Redesigning a nanobody against ribosomal protein L30e

A phenylalanine set between two prolines marks a surface loop of the 50S ribosomal protein L30e from a Candidatus Aenigmatarchaeota archaeon. That loop and a nearby helix formed most of the site for a designed nanobody of 121 residues.

Target sequence: MAKDDKMIIGAKQIIAEIKSGKVKKVVVAKNCPKALTEKLVNVKVETFDGDQVQLGTKLGKPFPIAMVGFKDIYSELK

Starting nanobody: QVQLQESGGGLVQPGGSLRLSCAASGRDFSNDYMSWFRQAPGKEREFVAVATPRDGRTFYADSVQGRFTVSRDDAKNTVYLQMNSLKPEDTAVYYCAIVRVIGEDEPPTYWGQGTQVTVSA

Co-folded model of the target and the binder:
Amino acid sequence: MAKDDKMIIGAKQIIAEIKSGKVKKVVVAKNCPKALTEKLVNVKVETFDGDQVQLGTKLGKPFPIAMVGFKDIYSELK
Amino acid sequence: QVQLQESGGGLVQPGGSLRLSCAASGRDFSNDYMSWFRQAPGKEREFVAVATPRDGRTFYADSVQGRFTVSRDDAKNTVYLQMNSLKPEDTAVYYCAIVRVIGEDEPPTYWGQGTQVTVSA
Repeated sequence: MAKDDKMIIGAKQIIAEIKSGKVKKVVVAKNCPKALTEKLVNVKVETFDGDQVQLGTKLGKPFPIAMVGFKDIYSELK
Repeated sequence: QVQLQESGGGLVQPGGSLRLSCAASGRDFSNDYMSWFRQAPGKEREFVAVATPRDGRTFYADSVQGRFTVSRDDAKNTVYLQMNSLKPEDTAVYYCAIVRVIGEDEPPTYWGQGTQVTVSA
């Protein structure tokens, strides 16, 4: 199970935390909607090698996940 | 009301096989994600496998890839987990989970009561 203190999985929350400067890197699923990725400004963006379902399974969730936010650029999904 | 009932657990030797079933009732589940999770004593519940609605794609935890197969039968509202080449580390209570995704970041999850799988040398 991924650590909560290093990751944010809600797209609305991630976008808000980018504006506040607290999110430094976002990892997006291959099929993350363009309307969401367009809002990822002034932040490092990486693409997960899978779609939203696969990202959800990577994070141990029973639902698809469009993106994951990190407070620093060195954190990874593992 | 939604109800989930797992069955098919038991005691098996290493290298053996088991097939778990999860019968769901209470509504139509053709648009739901159907998943298997497991929880070993003293550990957190972990993802095992998922079968997506409609297009039937399947995804697996690395630890079970190639050994476990998830499938669904929407006519029977049932999800299955075929477990082959079982190892002692597969010992856990196995839960099915059903989620209808309707645009929420964290949609509600329905969980079964669990079925015990024990792999003992």

All structures and binding outcomes here were computed, not measured. Residues are numbered sequentially along each chain, not by an antibody scheme. Each candidate was made from the parent sequence, meaning the best design up to that point.

The first candidate put glycine in place of Glu106, a residue of the binder's CDR3 loop that lay against the target's Phe63. This binder was predicted to bind far more weakly than the parent sequence, and no reliable pose emerged. Removing the side chain probably both took away a contact surface and loosened the loop.

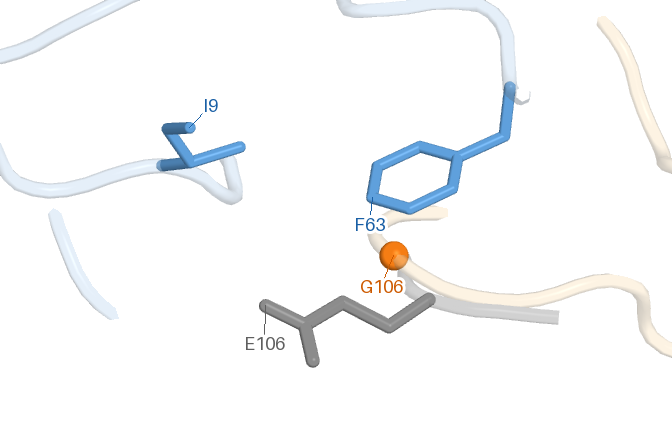
Glycine in place of Glu106, with the old side chain in gray, the new residue in orange and the target's Ile9 and Phe63 in blue. Each close-up shows one of several predicted models, with close polar atoms joined by dashes; some don't hold up in repeat predictions, and the text doesn't count them.

Next came leucine in place of Phe59, which touched the target's Val53 and Gln54 from CDR2. Checked in silico, it looked like an upgrade, and Leu59 entered the parent sequence. Leucine kept both contacts, while the binder's framework residue Phe37 gained one with the target's Lys61. A smaller hydrophobic group may have let the nanobody settle more closely against the helix.

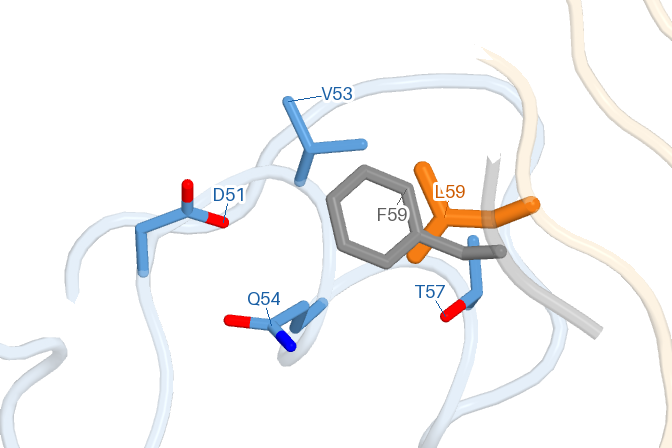
Leucine in place of Phe59, with the target's Asp51, Val53, Gln54 and Thr57.

Proline was then tried in place of Arg57, the CDR2 residue that formed a salt bridge with the target's Asp51. The computed verdict for binding was severe impairment, with no dependable pose. Proline has no charge to offer the aspartate, and its ring may also have distorted the backbone.

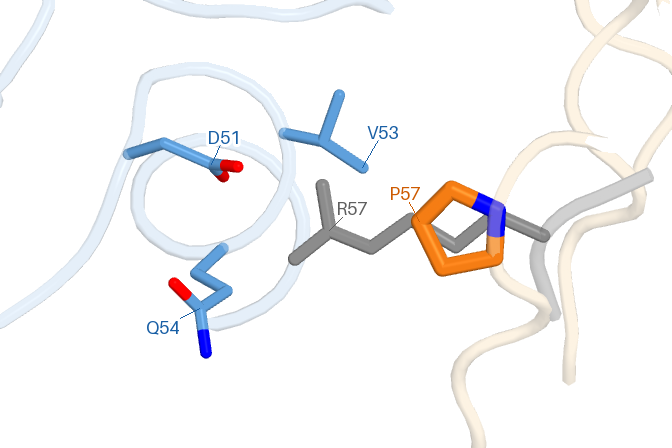
Proline in place of Arg57, laid onto the parent's pose beside the target's Asp51, Val53 and Gln54.

Another candidate had leucine in place of Glu106, which now rested against the target's Ile9 and Phe63. Predicted affinity stood below that of the parent sequence. Leucine kept both partners and added Gly10, but the binder's Asp105 lost its contact with the target's Lys12 and its hydrogen bond to the Gln13 backbone. The binder's Thr52 also left Val53. The local gain seems to have been outweighed by losses elsewhere.

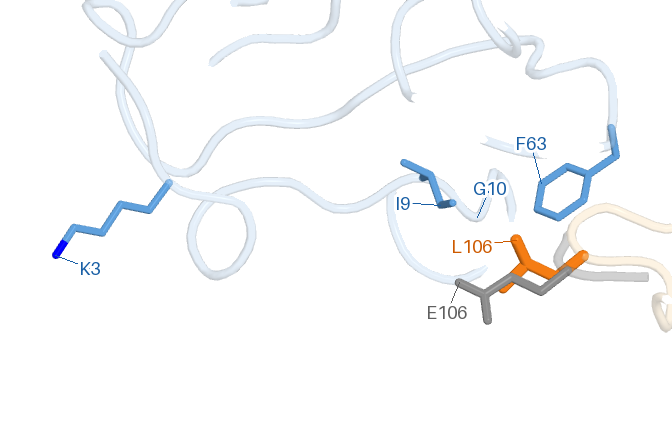
Leucine in place of Glu106, with the target's Lys3, Ile9, Gly10 and Phe63.

In CDR1, arginine went in place of Ser35, which only grazed the target's Pro62. On evaluation, this binder was expected to bind much more weakly than the parent sequence. It could not be placed with confidence, perhaps because a long, charged side chain had no room so close to the target loop.

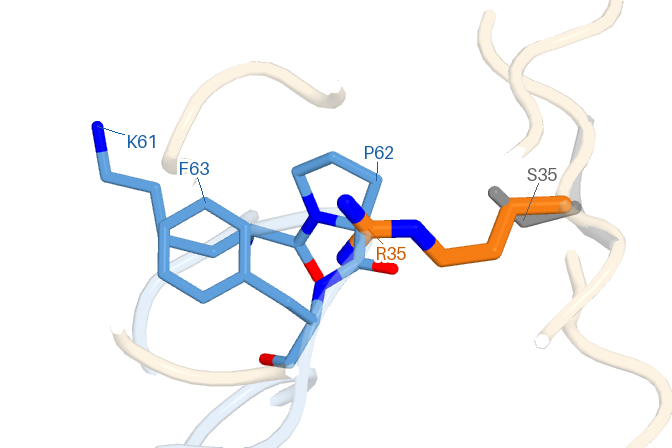
Arginine in place of Ser35, laid onto the parent's pose beside the target's Lys61, Pro62 and Phe63.

Also in CDR1, glutamate was put in place of Tyr33, which leaned on the target's Pro64. In silico this looked like a major downgrade, and the pose became uncertain. Aromatic rings pack well against proline, so the swap plausibly traded a good nonpolar partner for a charge that is costly to bury.

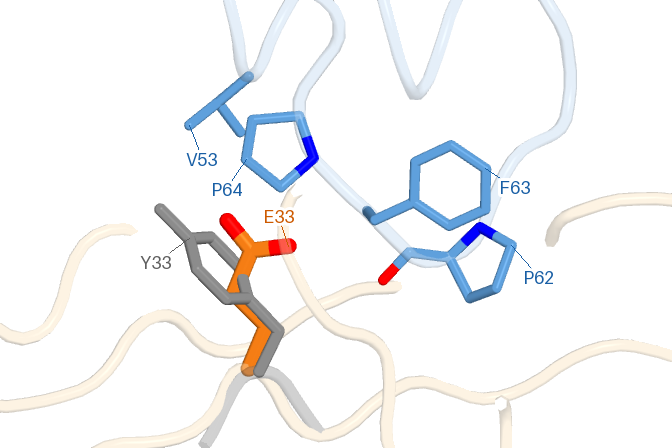
Glutamate in place of Tyr33, laid onto the parent's pose beside the target's Val53, Pro62, Phe63 and Pro64.

Phenylalanine in place of Val99 altered a CDR3 residue that sat against the target's Pro62. The modelled verdict was a large impairment of binding. No trustworthy pose was found, and the ring may simply have been too large for the space that valine filled.

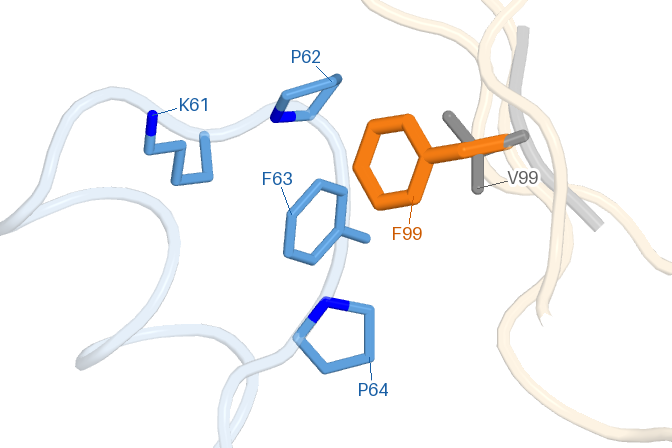
Phenylalanine in place of Val99, laid onto the parent's pose beside the target's Lys61 through Pro64.

A double swap put proline in place of Thr52 in CDR2 and phenylalanine in place of Pro107 in CDR3. The old residues touched the target's Val53 and Phe63, respectively. Computed affinity stood far below that of the parent sequence, with no settled pose. Adding one proline and removing another could have reshaped either loop, so neither swap could be blamed alone.

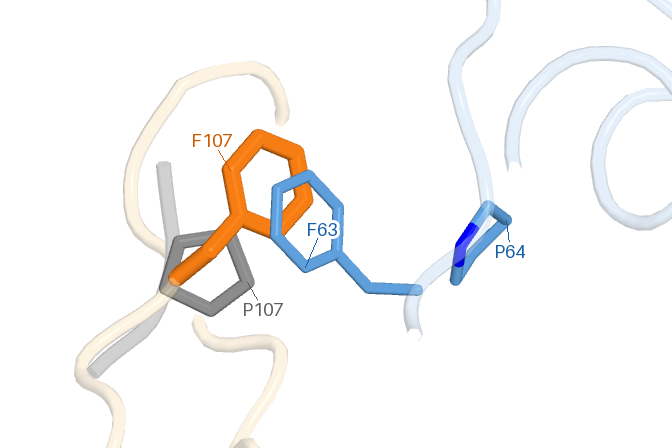
Phenylalanine in place of Pro107, with the target's Phe63 and Pro64.

Tyrosine was tried in place of Asp105 in CDR3. The aspartate touched the target's Gly10 and Lys12 and hydrogen-bonded to the backbone of Ala11, Lys12 and Gln13. This binder was predicted to bind far more weakly than the parent sequence, and it lacked a reliable pose. Those three target residues begin a helix, where exposed backbone NH groups suit a small, negatively charged acceptor. Bulky, neutral tyrosine probably could not cap the helix in that way.

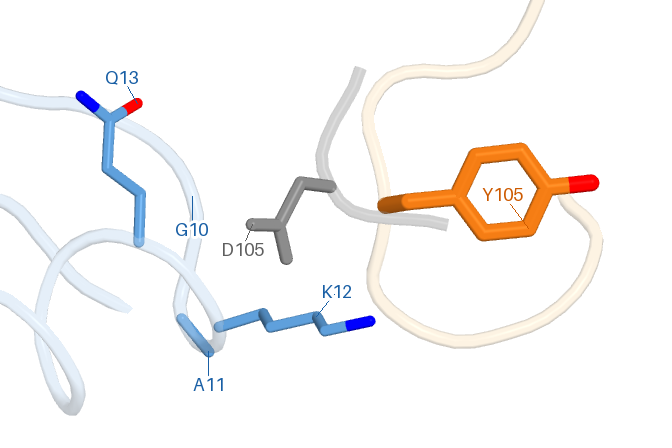
Tyrosine in place of Asp105, with the target's Gly10, Ala11, Lys12 and Gln13.

Methionine in place of Pro107 changed one of the CDR3 residues lying on the target's Phe63. The computational check pointed to a steep downgrade and gave no convincing pose. Hydrophobic character was apparently not enough here, and the loop may have missed proline's rigidity.

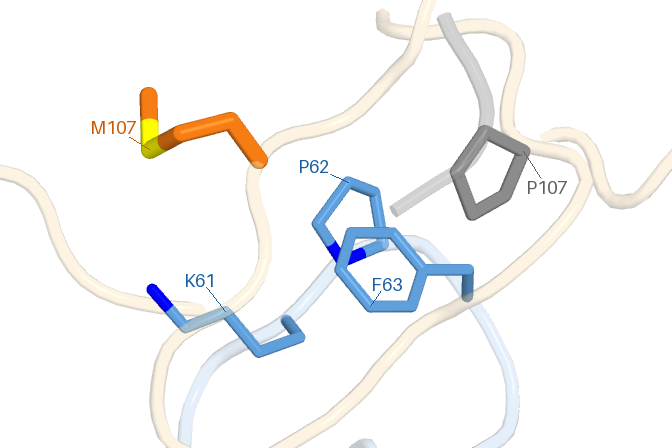
Methionine in place of Pro107, laid onto the parent's pose beside the target's Lys61, Pro62 and Phe63.

Glutamate in place of Arg57 reversed the charge of the binder residue paired with the target's Asp51. The predicted verdict was severe impairment, and the nanobody's placement became unclear. Two negative charges facing each other would likely have turned attraction into repulsion.

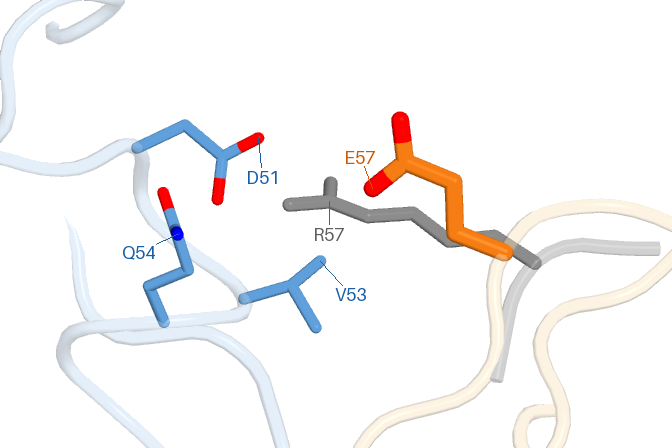
Glutamate in place of Arg57, laid onto the parent's pose beside the target's Asp51, Val53 and Gln54.

The next candidate combined threonine in place of Asp28, a CDR1 residue with no lasting target contact, and arginine in place of Pro107, which touched the target's Phe63. Modelled affinity stood above that of the parent sequence, and both swaps were carried forward. Arg107 stayed on Phe63. The binder's Tyr33 and Ser35 gained contact with the target's Pro62, and its Phe47 with Gly60, while its Phe37 left Gly60 and Lys61 and its Thr52 left Val53. Arginine's flat, charged tip can stack on an aromatic ring, which might explain why it fared differently from methionine, but the two swaps were not tested separately against this parent.

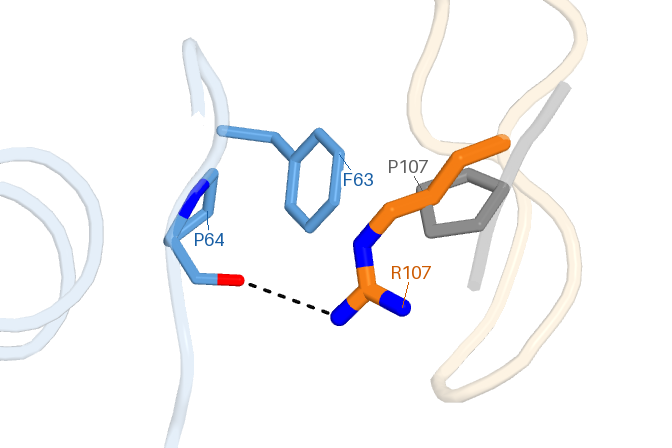
Arginine in place of Pro107, with the target's Phe63 and Pro64.

Methionine in place of Ser35 came together with threonine in place of Val99. Both old residues rested on the target's Pro62. This binder was expected to bind much more weakly than the parent sequence, and no firm pose resulted. Crowding by methionine, threonine's hydroxyl in a nonpolar spot, or both could have been responsible.

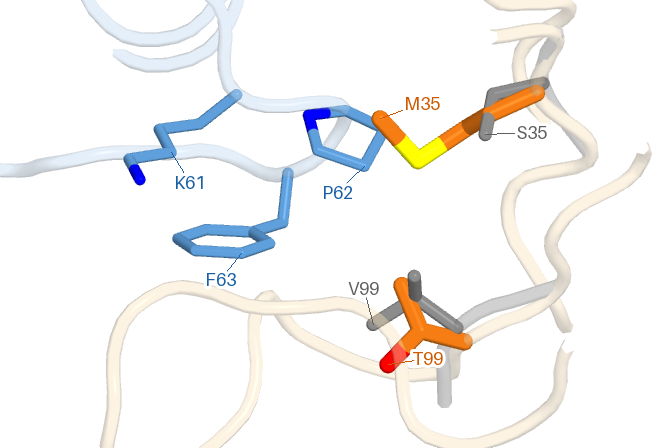
Methionine in place of Ser35 and threonine in place of Val99, laid onto the parent's pose beside the target's Lys61, Pro62 and Phe63.

Tyrosine went in place of Pro108, a CDR3 residue that made no consistent contact with the target. Checked in silico, it looked like an upgrade, and Tyr108 joined the parent sequence. The tyrosine had no regular target partner either, but the binder's Asp105 gained contacts with the target's Gly10 and Ala11 and a hydrogen bond to the Ala11 backbone. The benefit was probably indirect, through a loop shape that presented the aspartate better.

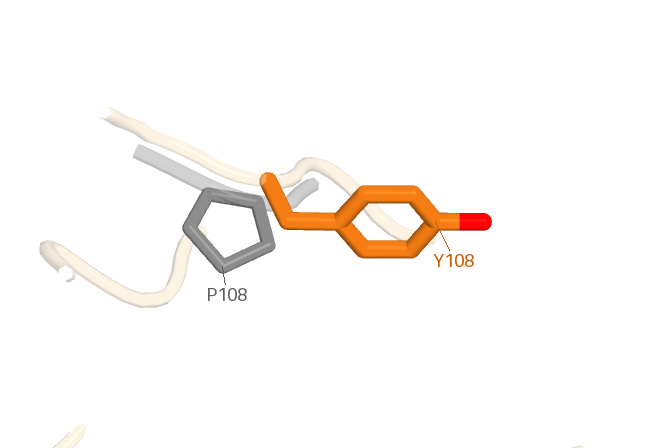
Tyrosine in place of Pro108, with no target residue near enough to be drawn.

Serine in place of Arg107 shortened a binder side chain that lay against the target's Phe63. The computed verdict for binding was impairment. Serine only brushed the ring, and the binder's Ser35 lost the target's Pro62, although its Asp105 picked up Lys12. This suggested that arginine's reach across Phe63 had been contributing.

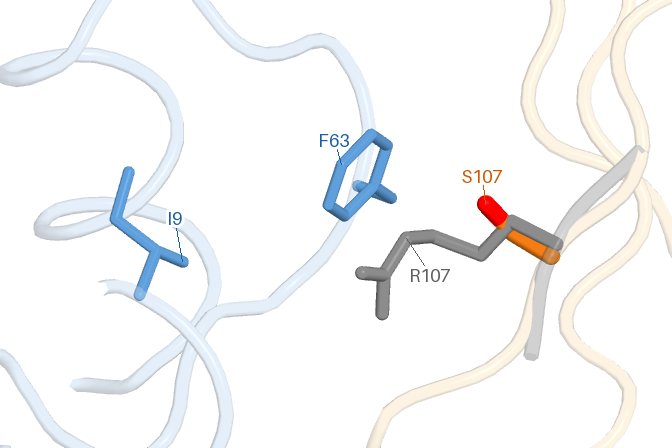
Serine in place of Arg107, with the target's Ile9 and Phe63.

Histidine was put in place of Arg57, still the salt-bridge partner of the target's Asp51. Predicted affinity stood far below that of the parent sequence, with no dependable pose. Histidine is shorter than arginine and mostly uncharged at neutral pH, so it probably could not maintain the bridge.

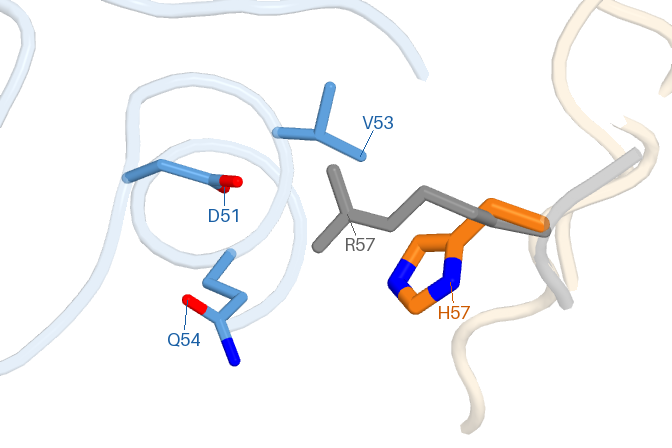
Histidine in place of Arg57, laid onto the parent's pose beside the target's Asp51, Val53 and Gln54.

Another pair put serine in place of Asp105 and glycine in place of Arg107. The aspartate touched the target's Gly10 and Ala11 and hydrogen-bonded to the backbone of Ala11 and Lys12, while the arginine lay on Phe63. This binder was predicted to bind far more weakly than the parent sequence. Ser105 bonded instead to the backbone of the target's Ala66, and Gly107 held no stable contact. The binder's Ser35 and Phe47 also lost the target's Pro62 and Lys61, respectively. CDR3 seems to have shifted after losing two anchors at once.

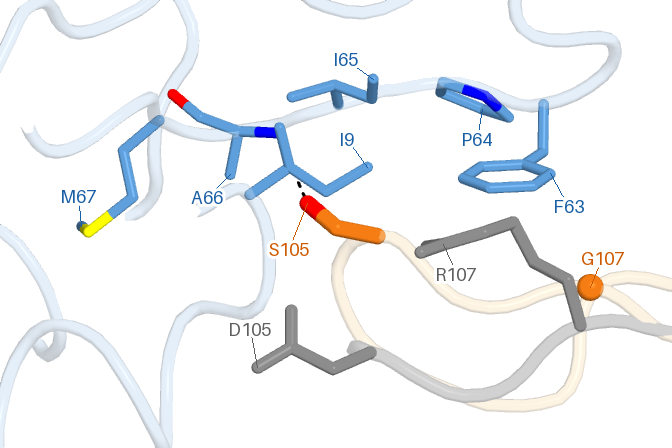
Serine in place of Asp105 and glycine in place of Arg107, with the parent laid onto the new pose near the target's Ile9 and Phe63 through Met67.

Isoleucine was tried in place of Leu59, which by then touched the target's Val53, Gln54 and Thr57. In silico it looked like a major downgrade. Isoleucine kept Val53 and Thr57 but lost Gln54, and the binder's Phe47 lost the target's Lys61. Branching nearer the backbone may have fitted the helix less well, though these small contact changes did not fully explain so large a drop.

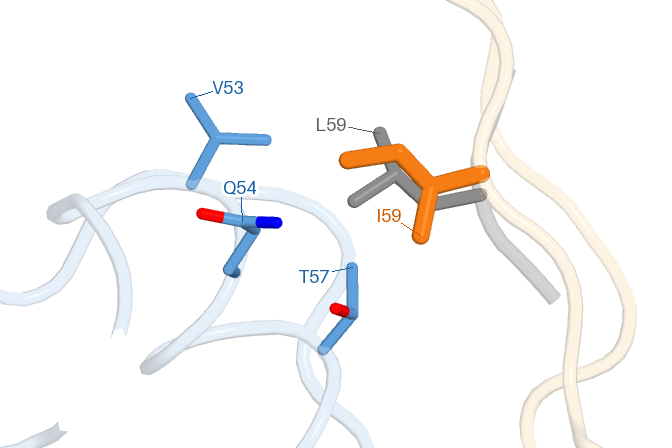
Isoleucine in place of Leu59, with the target's Val53, Gln54 and Thr57.

The best design overall carried threonine in place of Asp28, leucine in place of Phe59, arginine in place of Pro107 and tyrosine in place of Pro108. It was predicted to bind far better than the starting nanobody, and its interface was modelled with confidence.

Final nanobody: QVQLQESGGGLVQPGGSLRLSCAASGRTFSNDYMSWFRQAPGKEREFVAVATPRDGRTLYADSVQGRFTVSRDDAKNTVYLQMNSLKPEDTAVYYCAIVRVIGEDERYTYWGQGTQVTVSA

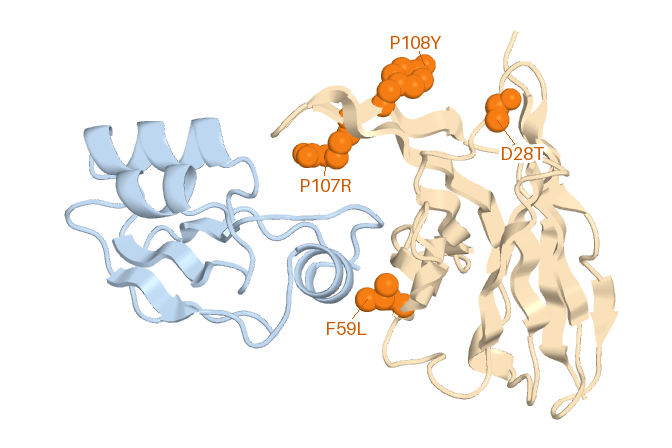
The whole final complex, with the target in pale blue, the binder in pale orange and the side chains that differ from the start as orange spheres.

Taken together, the predictions favored a close, largely nonpolar fit around the target's Pro62, Phe63 and Pro64, supplied by the binder's Tyr33, Ser35, Phe37, Phe47, Val50 and Val99. They favored an aromatic ring at binder position 33, a small residue at 35 and a compact hydrophobic one at 99. Arginine was preferred at 107 against the target's Phe63, and leucine at 59 against the helix bearing Val53, Gln54 and Thr57. Two polar anchors completed the interface: the binder's Arg57 paired with the target's Asp51, and its Asp105 bonded to the target backbone at Ala11 and Lys12. Glutamate at 106 and tyrosine at 108 were also favored, possibly for shaping CDR3. The predictions argued against giving up either anchor, bringing charge to position 33 or bulk to 35 and 99, using methionine or serine at 107, and treating isoleucine as interchangeable with leucine at 59.